Fitting a nanobody to an Hsp20 family protein

The site on this Hsp20/alpha crystallin family protein from a Calditrichota bacterium poses a problem of mixed chemistry. Aromatic and aliphatic side chains lie among charged ones, so a binder has to cover greasy surface without burying a charge that has no partner. The binder here is a nanobody, and both chains are numbered sequentially, with no antibody numbering scheme. All structures and binding effects are model predictions, and experiments might show something different.

Target: MTDPKHHSLKPATSTSLQLISPVRADLLPRPRYYLVPEVEIIATAQEILLIIDMPGVPDEWLDVVLDRDQLTVEGIVRMPAEIAANERHFFAFRRQFRIEESIDRRKVSGSFRDGELRIHLPRQDGAKPVKIRIK

Starting nanobody: QVQLQESGGGSVQAGGSLRLSCVASGSTSNIIARDWYRQAPGKQRELVAGINSSGSTDYGDFVKGRFTISRDNAKNTVYLQMDSLKPEDTAVYYCAAIVLTRRGVVTLYWGHGTQVTVSS

In silico complex, binder last:
């Protein structure tokens, strides 16, 4: 299965943690420098959408973790072999976000394609505007 | 297409100081790191210092606090301040730039090198 949808991000829970690659951290290059990714935030009544630009990060080197109200995104940049021979040149994008209580953490999802990470943070039903009907 | 020009090399006595400069020109907007390397005759090129786009720095272990990398973004220039120079610091010093494009392509560019000679 090589469908990009199989790398979609899902909420971190005790029973359905599905956003983290099974690749152990000690098997990856250790970054020496961190880059701050560009982020666009789109807020609607239904959700907050994070669009995070992480060029050069392969799918298998992306790590997205939601722990309580802290969302951490880290992606290690794949370096050409002549650069990677020097351990100093391992770069990663890293960004942290504090997630509002109004977000339904069980419904958080995302996708990653061509260096662009999209994270959907749906609001809880009680946090959405309600029109009051008056007879 | 990044071009790099080093300057500031020369000869000094042990214990002396030199300041190297490296000016970057061309397509510089995607540079994620600026580095100094050195290479002595018969030895492999080794990292001296680096500074990334957020200002974080790193140094080769042999530096032991004697060198300082800095930058002037307005001039597209990085500097290497070298203090307490030793004869073993004698080498050709090269600046380098690492570029990461929005397509995810990583490229390394090199300067031509400047000679540093430290006499006993």
């Amino acid at each position: 299965m090589t469908d990009p949808k199989h790398h979609s991000l899902k909420p971190a829970t005790s029973t359905s943690l599905q956003l983290i690659s099974p690749v152990r951290a000690d098997l990856l290059p250790r970054p020496r420098y961190y880059l701050v990714p560009e982020v666009e935030i789109i807020a609607t009544a239904q959700e907050i959408l994070l669009i995070i630009d992480m060029p050069g990060v392969p799918d298998e080197w992306l790590d997205v973790v939601l722990d309580r109200d802290q969302l951490t995104v880290e992606g290690i940049v794949r370096m050409p072999a002549e650069i990677a021979a020097n351990e100093r040149h391992f770069f990663a994008f890293r960004r942290q976000f504090r997630i509002e209580e109004s977000i339904d953490r069980r419904k958080v999802s995302g996708s990653f394609r061509d260096g662009e990470l999209r994270i959907h943070l749906p609001r809880q039903d009680g946090a959405k505007p309600v029109k009051i009907r008056i007879k | 297409q990044v071009q790099l020009q080093e300057s500031g090399g020369g000869s000094v006595q042990a214990g002396g100081s030199l300041r190297l400069s490296c000016v970057a020109s061309g397509s510089t907007s995607n540079i994620i790191a600026r580095d100094w390397y050195r290479q002595a005759p018969g030895k492999q090129r080794e990292l001296v210092a680096g500074i990334n786009s957020s200002g974080s720095t790193d140094y080769g272990d042999f530096v032991k606090g004697r060198f300082t990398i800095s930058r002037d973004n307005a001039k597209n220039t990085v500097y290497l301040q070298m203090d307490s120079l030793k004869p073993e610091d004698t080498a050709v010093y090269y600046c380098a730039a690492i570029v990461l494009t929005r397509r995810g392509v990583v490229t390394l560019y090199w300067g031509h090198g400047t000679q540093v000679t430290v006499s006993s």

The thing to know about the first replacement, p.Leu108Ile, is that it is predicted to leave the interaction with the target essentially alone. Leu108, in the binder's CDR3 loop, rests against Ile83 in a target helix. Isoleucine keeps that contact and adds the target's Pro80 and Glu82, but rearranging the same hydrocarbon bulk seems to gain nothing. The starting design remains the running best.

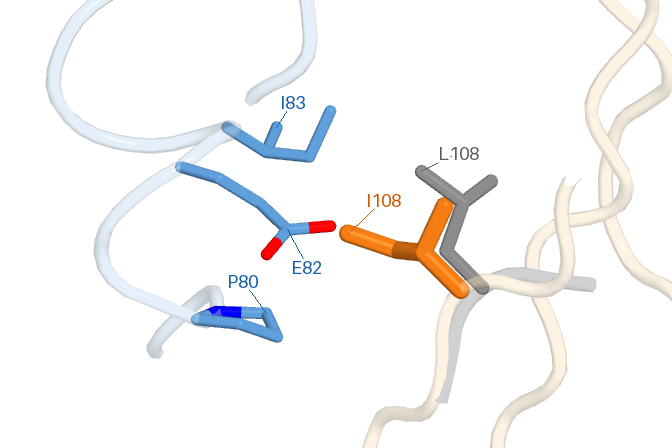
The binder's p.Leu108Ile beside target Pro80, Glu82 and Ile83, with the old side chain gray, the new one orange and the target's residues blue. Only one of the repeated predictions is pictured each time, with dashes for its possible hydrogen bonds; the text follows the consensus of the predictions, so the two can differ.

In the p.Leu100Asp/p.Leu108Lys variant, predicted recognition of the target is far poorer than in the running best. Leu100, also in CDR3, lies against the target's Val77 and Phe93, and the variant has no reliable bound arrangement at all. Both replacements put a charge where leucine met nonpolar surface, a plausible cost, though their shares cannot be separated. Neither is kept.

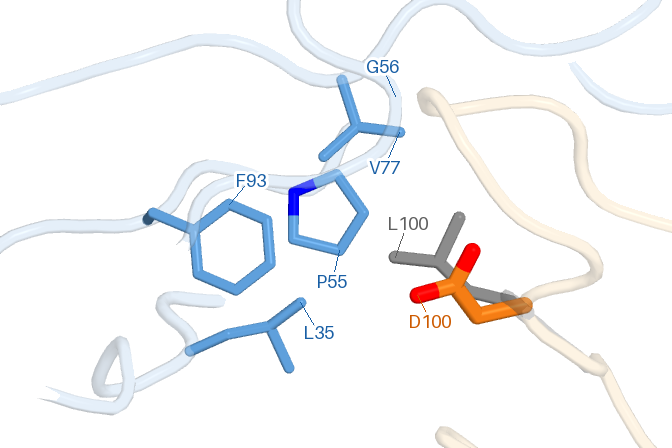
The p.Leu100Asp replacement, laid onto the earlier design's pose, near target Leu35, Pro55, Val77 and Phe93.

Probably, p.Gly50Asn/p.Leu100Phe leaves the binder holding the target less tightly, as modelled. In CDR2, Gly50 has a backbone hydrogen bond to the target's Tyr33, whereas Asn50 only grazes the target's His89. Phe100 extends the leucine's contacts to target Leu35, Pro55 and Phe91, but the binder's Ile32 loses Leu35, and its Ala33 and Ile98 lose Phe91. The ring may displace its neighbours, or the lost hydrogen bond may matter more. The pair is dropped.

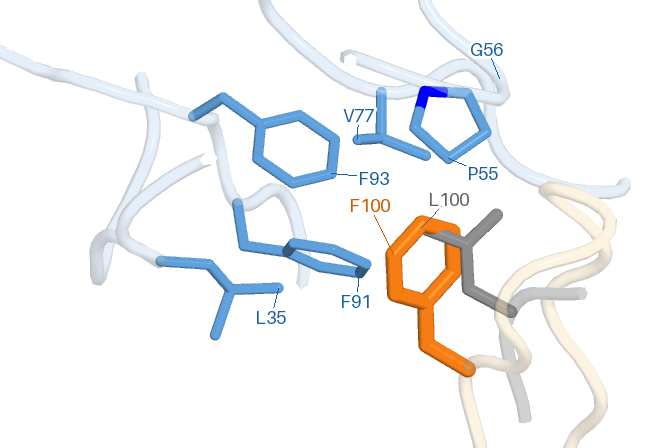
The p.Leu100Phe replacement among target Leu35, Pro55, Val77, Phe91 and Phe93.

The p.Thr57Leu replacement appears to have no real effect on computed binding. Old and new side chains at this CDR2 position only brush the target's Tyr33, so the extra hydrocarbon presumably has little to cover. Thr57 stays.

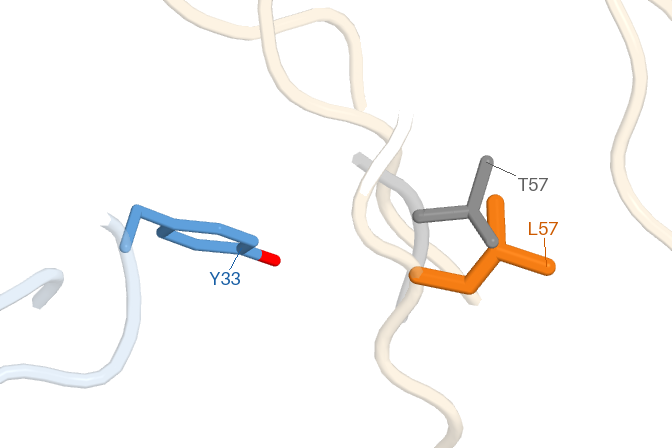
The p.Thr57Leu replacement near target Tyr33.

Should p.Ile32Trp/p.Leu108Ser be made, recognition of the target is expected to deteriorate sharply. Ile32, in CDR1, normally sits against the target's Leu35 and Phe91, but this variant cannot be placed with any certainty. Tryptophan may be too large there, and serine offers little hydrocarbon to the target's Ile83. Either could be responsible, and both are discarded.

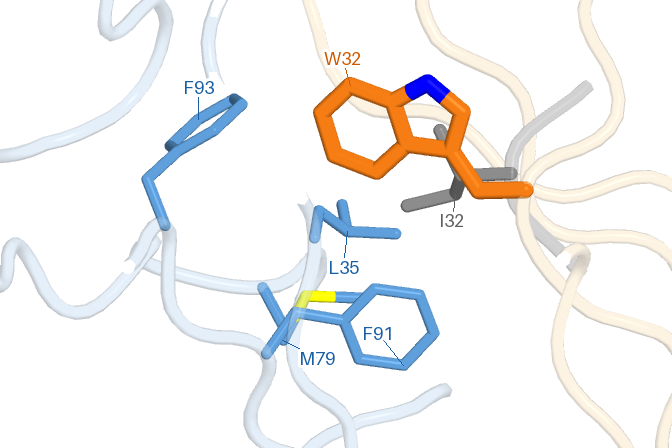
The p.Ile32Trp replacement near target Leu35, Met79, Phe91 and Phe93.

What matters about p.Arg102Gly/p.Leu108Lys is that it greatly weakens the predicted interaction. Arg102, in CDR3, forms salt bridges with the target's Glu38 and Asp53, which glycine cannot do, and lysine again brings a charge toward the target's Ile83. No dependable complex emerges, and the variant is set aside. Lys108 has appeared only alongside other replacements, so its own cost is unknown.

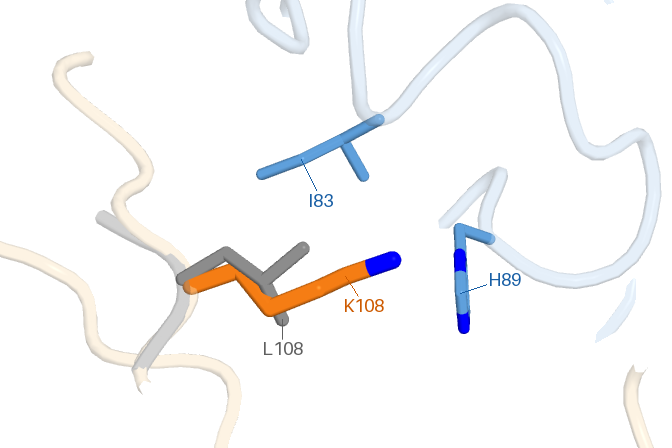
The p.Leu108Lys replacement, laid onto the earlier design's pose, near target Ile83 and His89.

In the p.Ile51Leu/p.Gly104Ala variant, modelled recognition falls far below that of the running best. Ile51 in CDR2 only skims the target's Tyr33, and Gly104 in CDR3 only skims its Pro55 and Gly56, yet the variant finds no convincing position on the target. Such light contacts do not explain the result. Glycine may permit a loop shape that alanine resists. Both original residues stay.

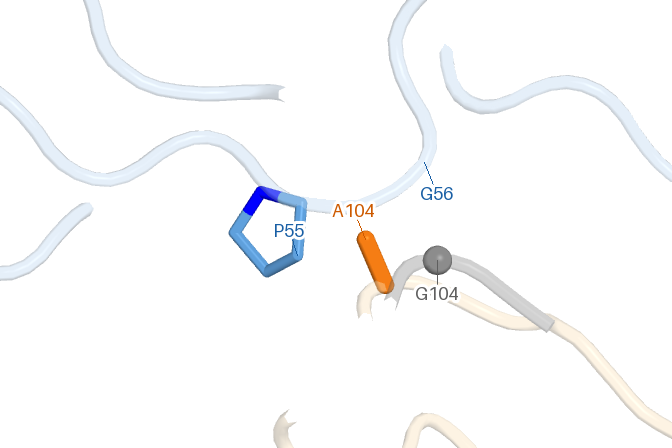
The p.Gly104Ala replacement beside target Pro55 and Gly56.

Most likely, p.Gly104Asn/p.Leu108Met leaves the binder with a much looser predicted hold. Again there is no trustworthy complex to inspect. Methionine preserves the nonpolar character that faces the target's Ile83, so suspicion falls on adding a side chain at binder position 104, close to the target's Pro55 and Gly56. That is an inference, since the glycine has not been replaced alone. The starting design is still the running best.

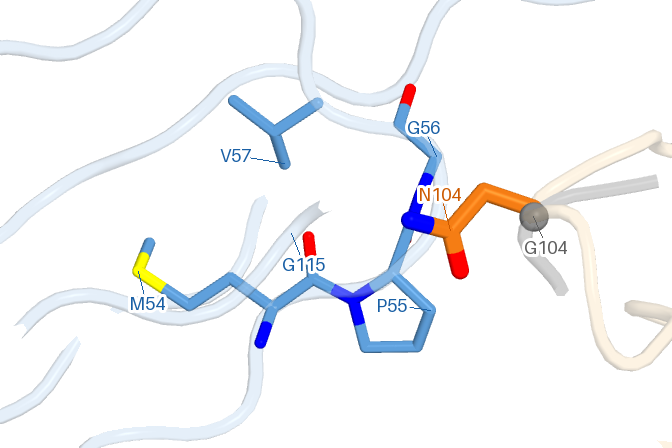
The p.Gly104Asn replacement, laid onto the earlier design's pose, near target Met54, Pro55, Gly56 and Val57.

The p.Asn52Val/p.Ser53Gly pair appears to make little difference to predicted binding. In CDR2, Asn52 lies against the target's Tyr33, and valine touches its Phe91 as well. Gly53 gives up the serine's faint contact with target Leu35. The effects may be small or may cancel, and the pair is not adopted.

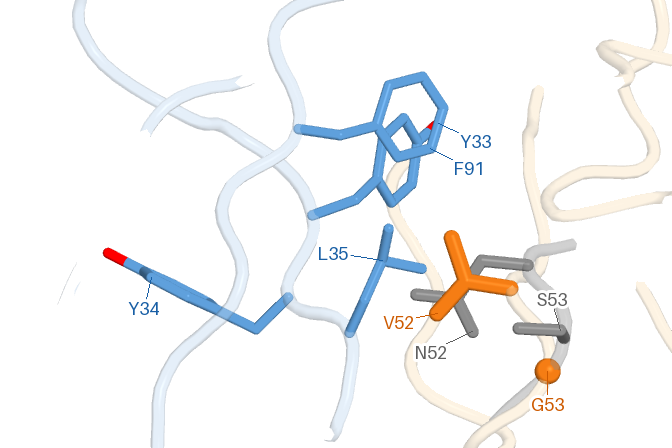
The p.Asn52Val/p.Ser53Gly replacements near target Tyr33, Tyr34, Leu35 and Phe91.

Should p.Asn52Ile be made, recognition of the target is predicted to improve. Isoleucine adds the target's Phe91 to the asparagine's contact with Tyr33, and the binder's Asp58 gains a hydrogen bond to that tyrosine. A nonpolar side chain plausibly suits these aromatic rings better than an amide does. Valine reached the same rings without benefit, so either the extra carbon matters or the accompanying Gly53 masked a gain. This variant becomes the running best.

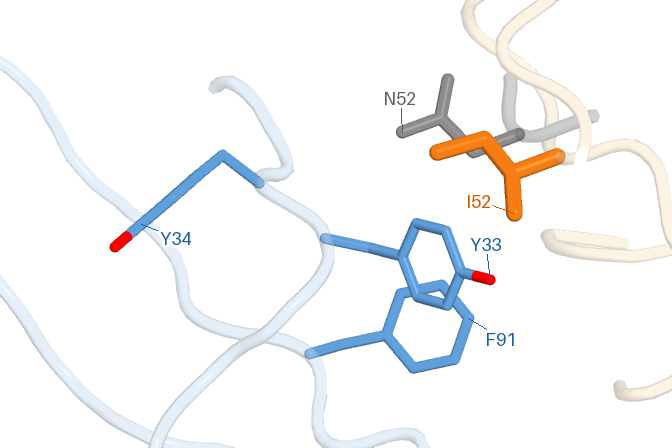
The p.Asn52Ile replacement beside target Tyr33, Tyr34 and Phe91.

The thing to know about p.Asn30Gly is that it leaves the computed interaction about where it was. Neither residue at this CDR1 position makes lasting contact with the target, so there is apparently little to gain or lose. Asn30 is retained.

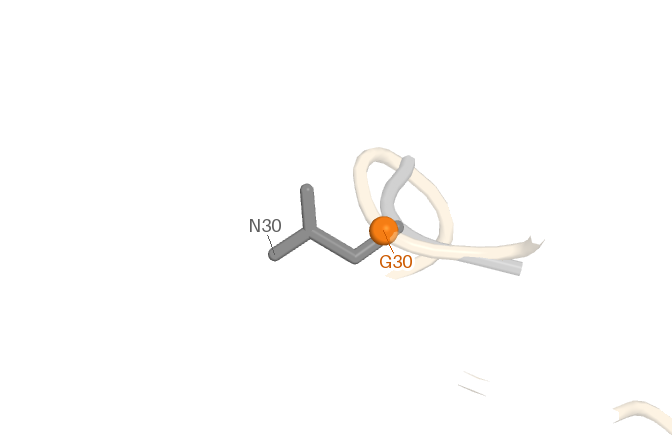
The p.Asn30Gly replacement, with no target residue close enough to be drawn.

In the p.Asp58Trp/p.Ile98Phe variant, predicted recognition is roughly equal to that of the running best. Trp58 trades the aspartate's salt bridge to target Arg32 and hydrogen bond to Tyr33 for close contact with those residues and Arg88, while the binder's Asp35 takes up a salt bridge to Arg32. In CDR3, Phe98 adds target Phe91 to the isoleucine's Met79 and Ile83. However, the binder's Ile52 loses Phe91 and its Leu100 loses Val77. Gains and losses seem to balance, and the running best stands.

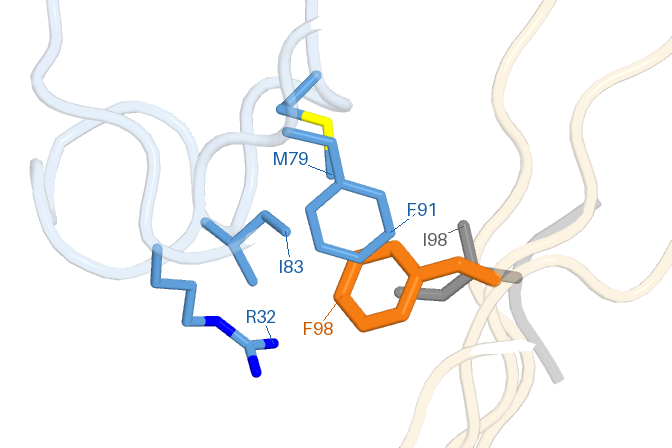
The p.Ile98Phe replacement among target Arg32, Met79, Ile83 and Phe91.

Probably, p.Ala33Ser/p.Thr101Asp leaves the binder gripping the target more tightly in the model. Ser33, in CDR1, keeps the alanine's contact with the target's Phe91 and adds a hydrogen bond to its Arg88. Asp101, in CDR3, only grazes target Pro55, as the threonine did. The hydroxyl is the more visible explanation, but neither replacement is tested alone. Both enter the running best.

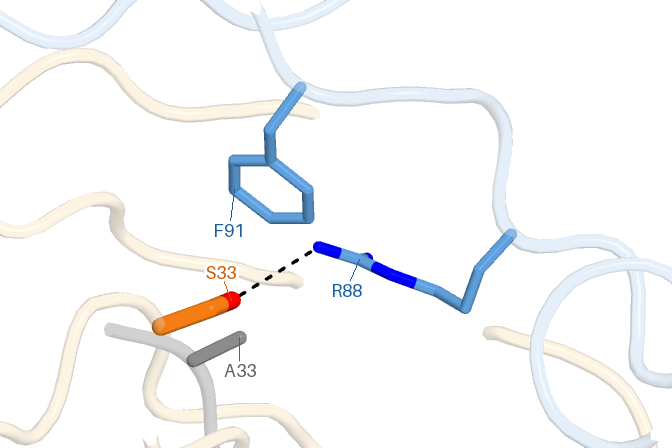
The p.Ala33Ser replacement beside target Arg88 and Phe91.

The p.Ser33Asp/p.Ile98Asn pair appears to impair predicted binding severely. Asp33 still meets the target's Phe91 but loses the hydrogen bond to Arg88, with no salt bridge in return. Asn98 hardly reaches Phe91, which the isoleucine rested against, and the binder's Leu100 slips off target Val77. An unpaired charge and an amide probably both suit this greasy patch poorly. Neither is carried forward.

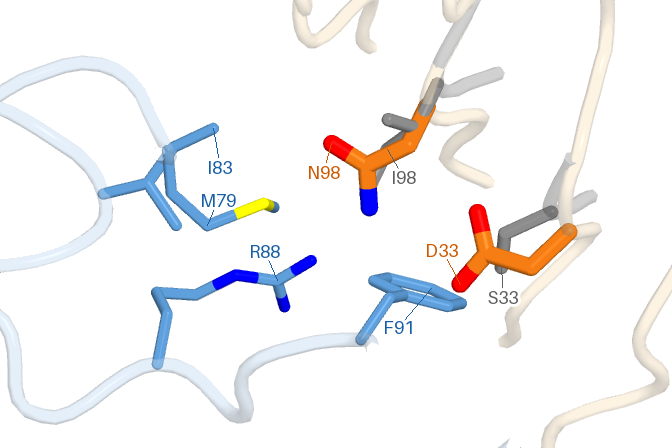
The p.Ile98Asn and p.Ser33Asp replacements near target Met79, Ile83, Arg88 and Phe91.

Should p.Val106Trp be made, recognition is expected to deteriorate greatly. Val106, in CDR3, lies against the target's Met79 and Pro80, and tryptophan spreads further, onto Val77, Ile83 and Phe91. Meanwhile the binder's Ser33 and Ile98 lose Phe91, and its Leu100 loses Val77. The large ring seems to claim surface at the expense of side chains that fitted it better. It is rejected.

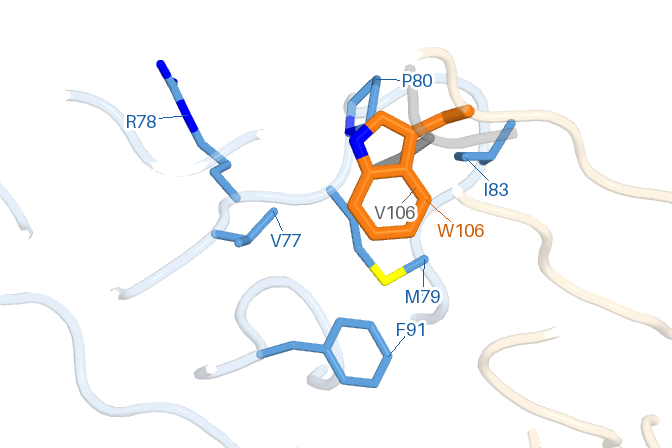
The p.Val106Trp replacement among target Val77, Met79, Pro80, Ile83 and Phe91.

The point about p.Val106Leu/p.Leu108Met is that it strengthens the predicted interaction. Leu106 keeps the target's Met79 and Pro80 and adds Val77, without the losses seen with tryptophan. Met108 keeps target Ile83 and reaches Asn86. The binder's framework joins in, with Tyr37 hydrogen bonding to the backbone of Asn86 and the backbone of Leu47 to target Glu87. Modest, flexible extensions may let the surfaces settle together, though the credit belongs to the pair. Both are kept, and Met108's presence here supports the suspicion that Asn104 caused the earlier loss.

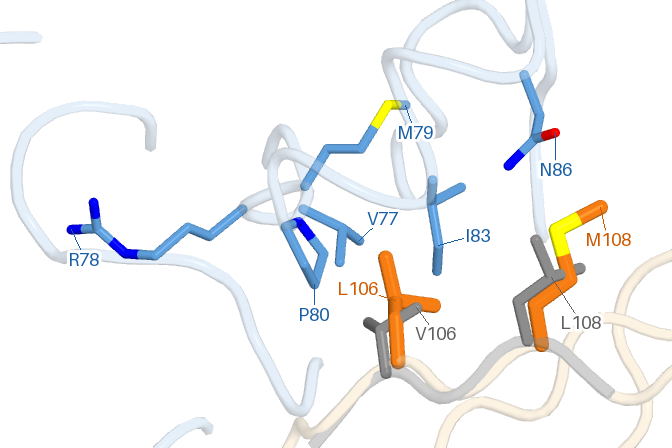
The p.Val106Leu/p.Leu108Met replacements beside target Val77, Met79, Pro80, Ile83 and Asn86.

That variant is the best overall. It carries p.Ala33Ser/p.Asn52Ile/p.Thr101Asp/p.Val106Leu/p.Leu108Met, has a confidently modelled interface, and is predicted to bind far better than the starting design.

Final nanobody: QVQLQESGGGSVQAGGSLRLSCVASGSTSNIISRDWYRQAPGKQRELVAGIISSGSTDYGDFVKGRFTISRDNAKNTVYLQMDSLKPEDTAVYYCAAIVLDRRGVLTMYWGHGTQVTVSS

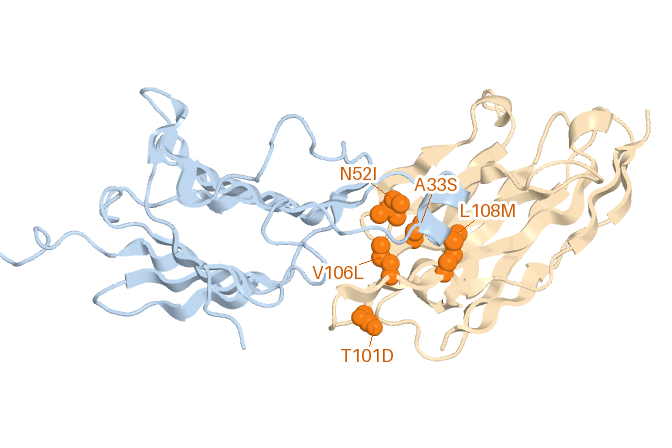
The whole final complex, with the target pale blue, the binder pale orange and side chains that differ from the start shown as orange spheres.

For this target, the predictions favor medium-sized nonpolar side chains over the greasy surface. Binder Ile32, Ile52 and Ile98 surround the target's Phe91, with Ile52 also covering Tyr33. Binder Leu100 and Leu106 share target Val77 and extend to Phe93 and Met79 respectively, while Met108 meets Ile83. Polar groups are favored where they have partners: binder Ser33 and Asp35 with target Arg88, Asp58 with Arg32 and Tyr33, and Tyr37 with the backbone of Asn86.

The clearest thing to avoid is tryptophan at binder position 106. On the evidence of paired replacements, the predictions also discourage charged or polar side chains at 98, 100 and 108, aspartate at 33, large rings at 32 and 100, and giving up Gly50, Arg102 or Gly104. Above all, they favor side chains that reach new surface while leaving their neighbours' contacts intact.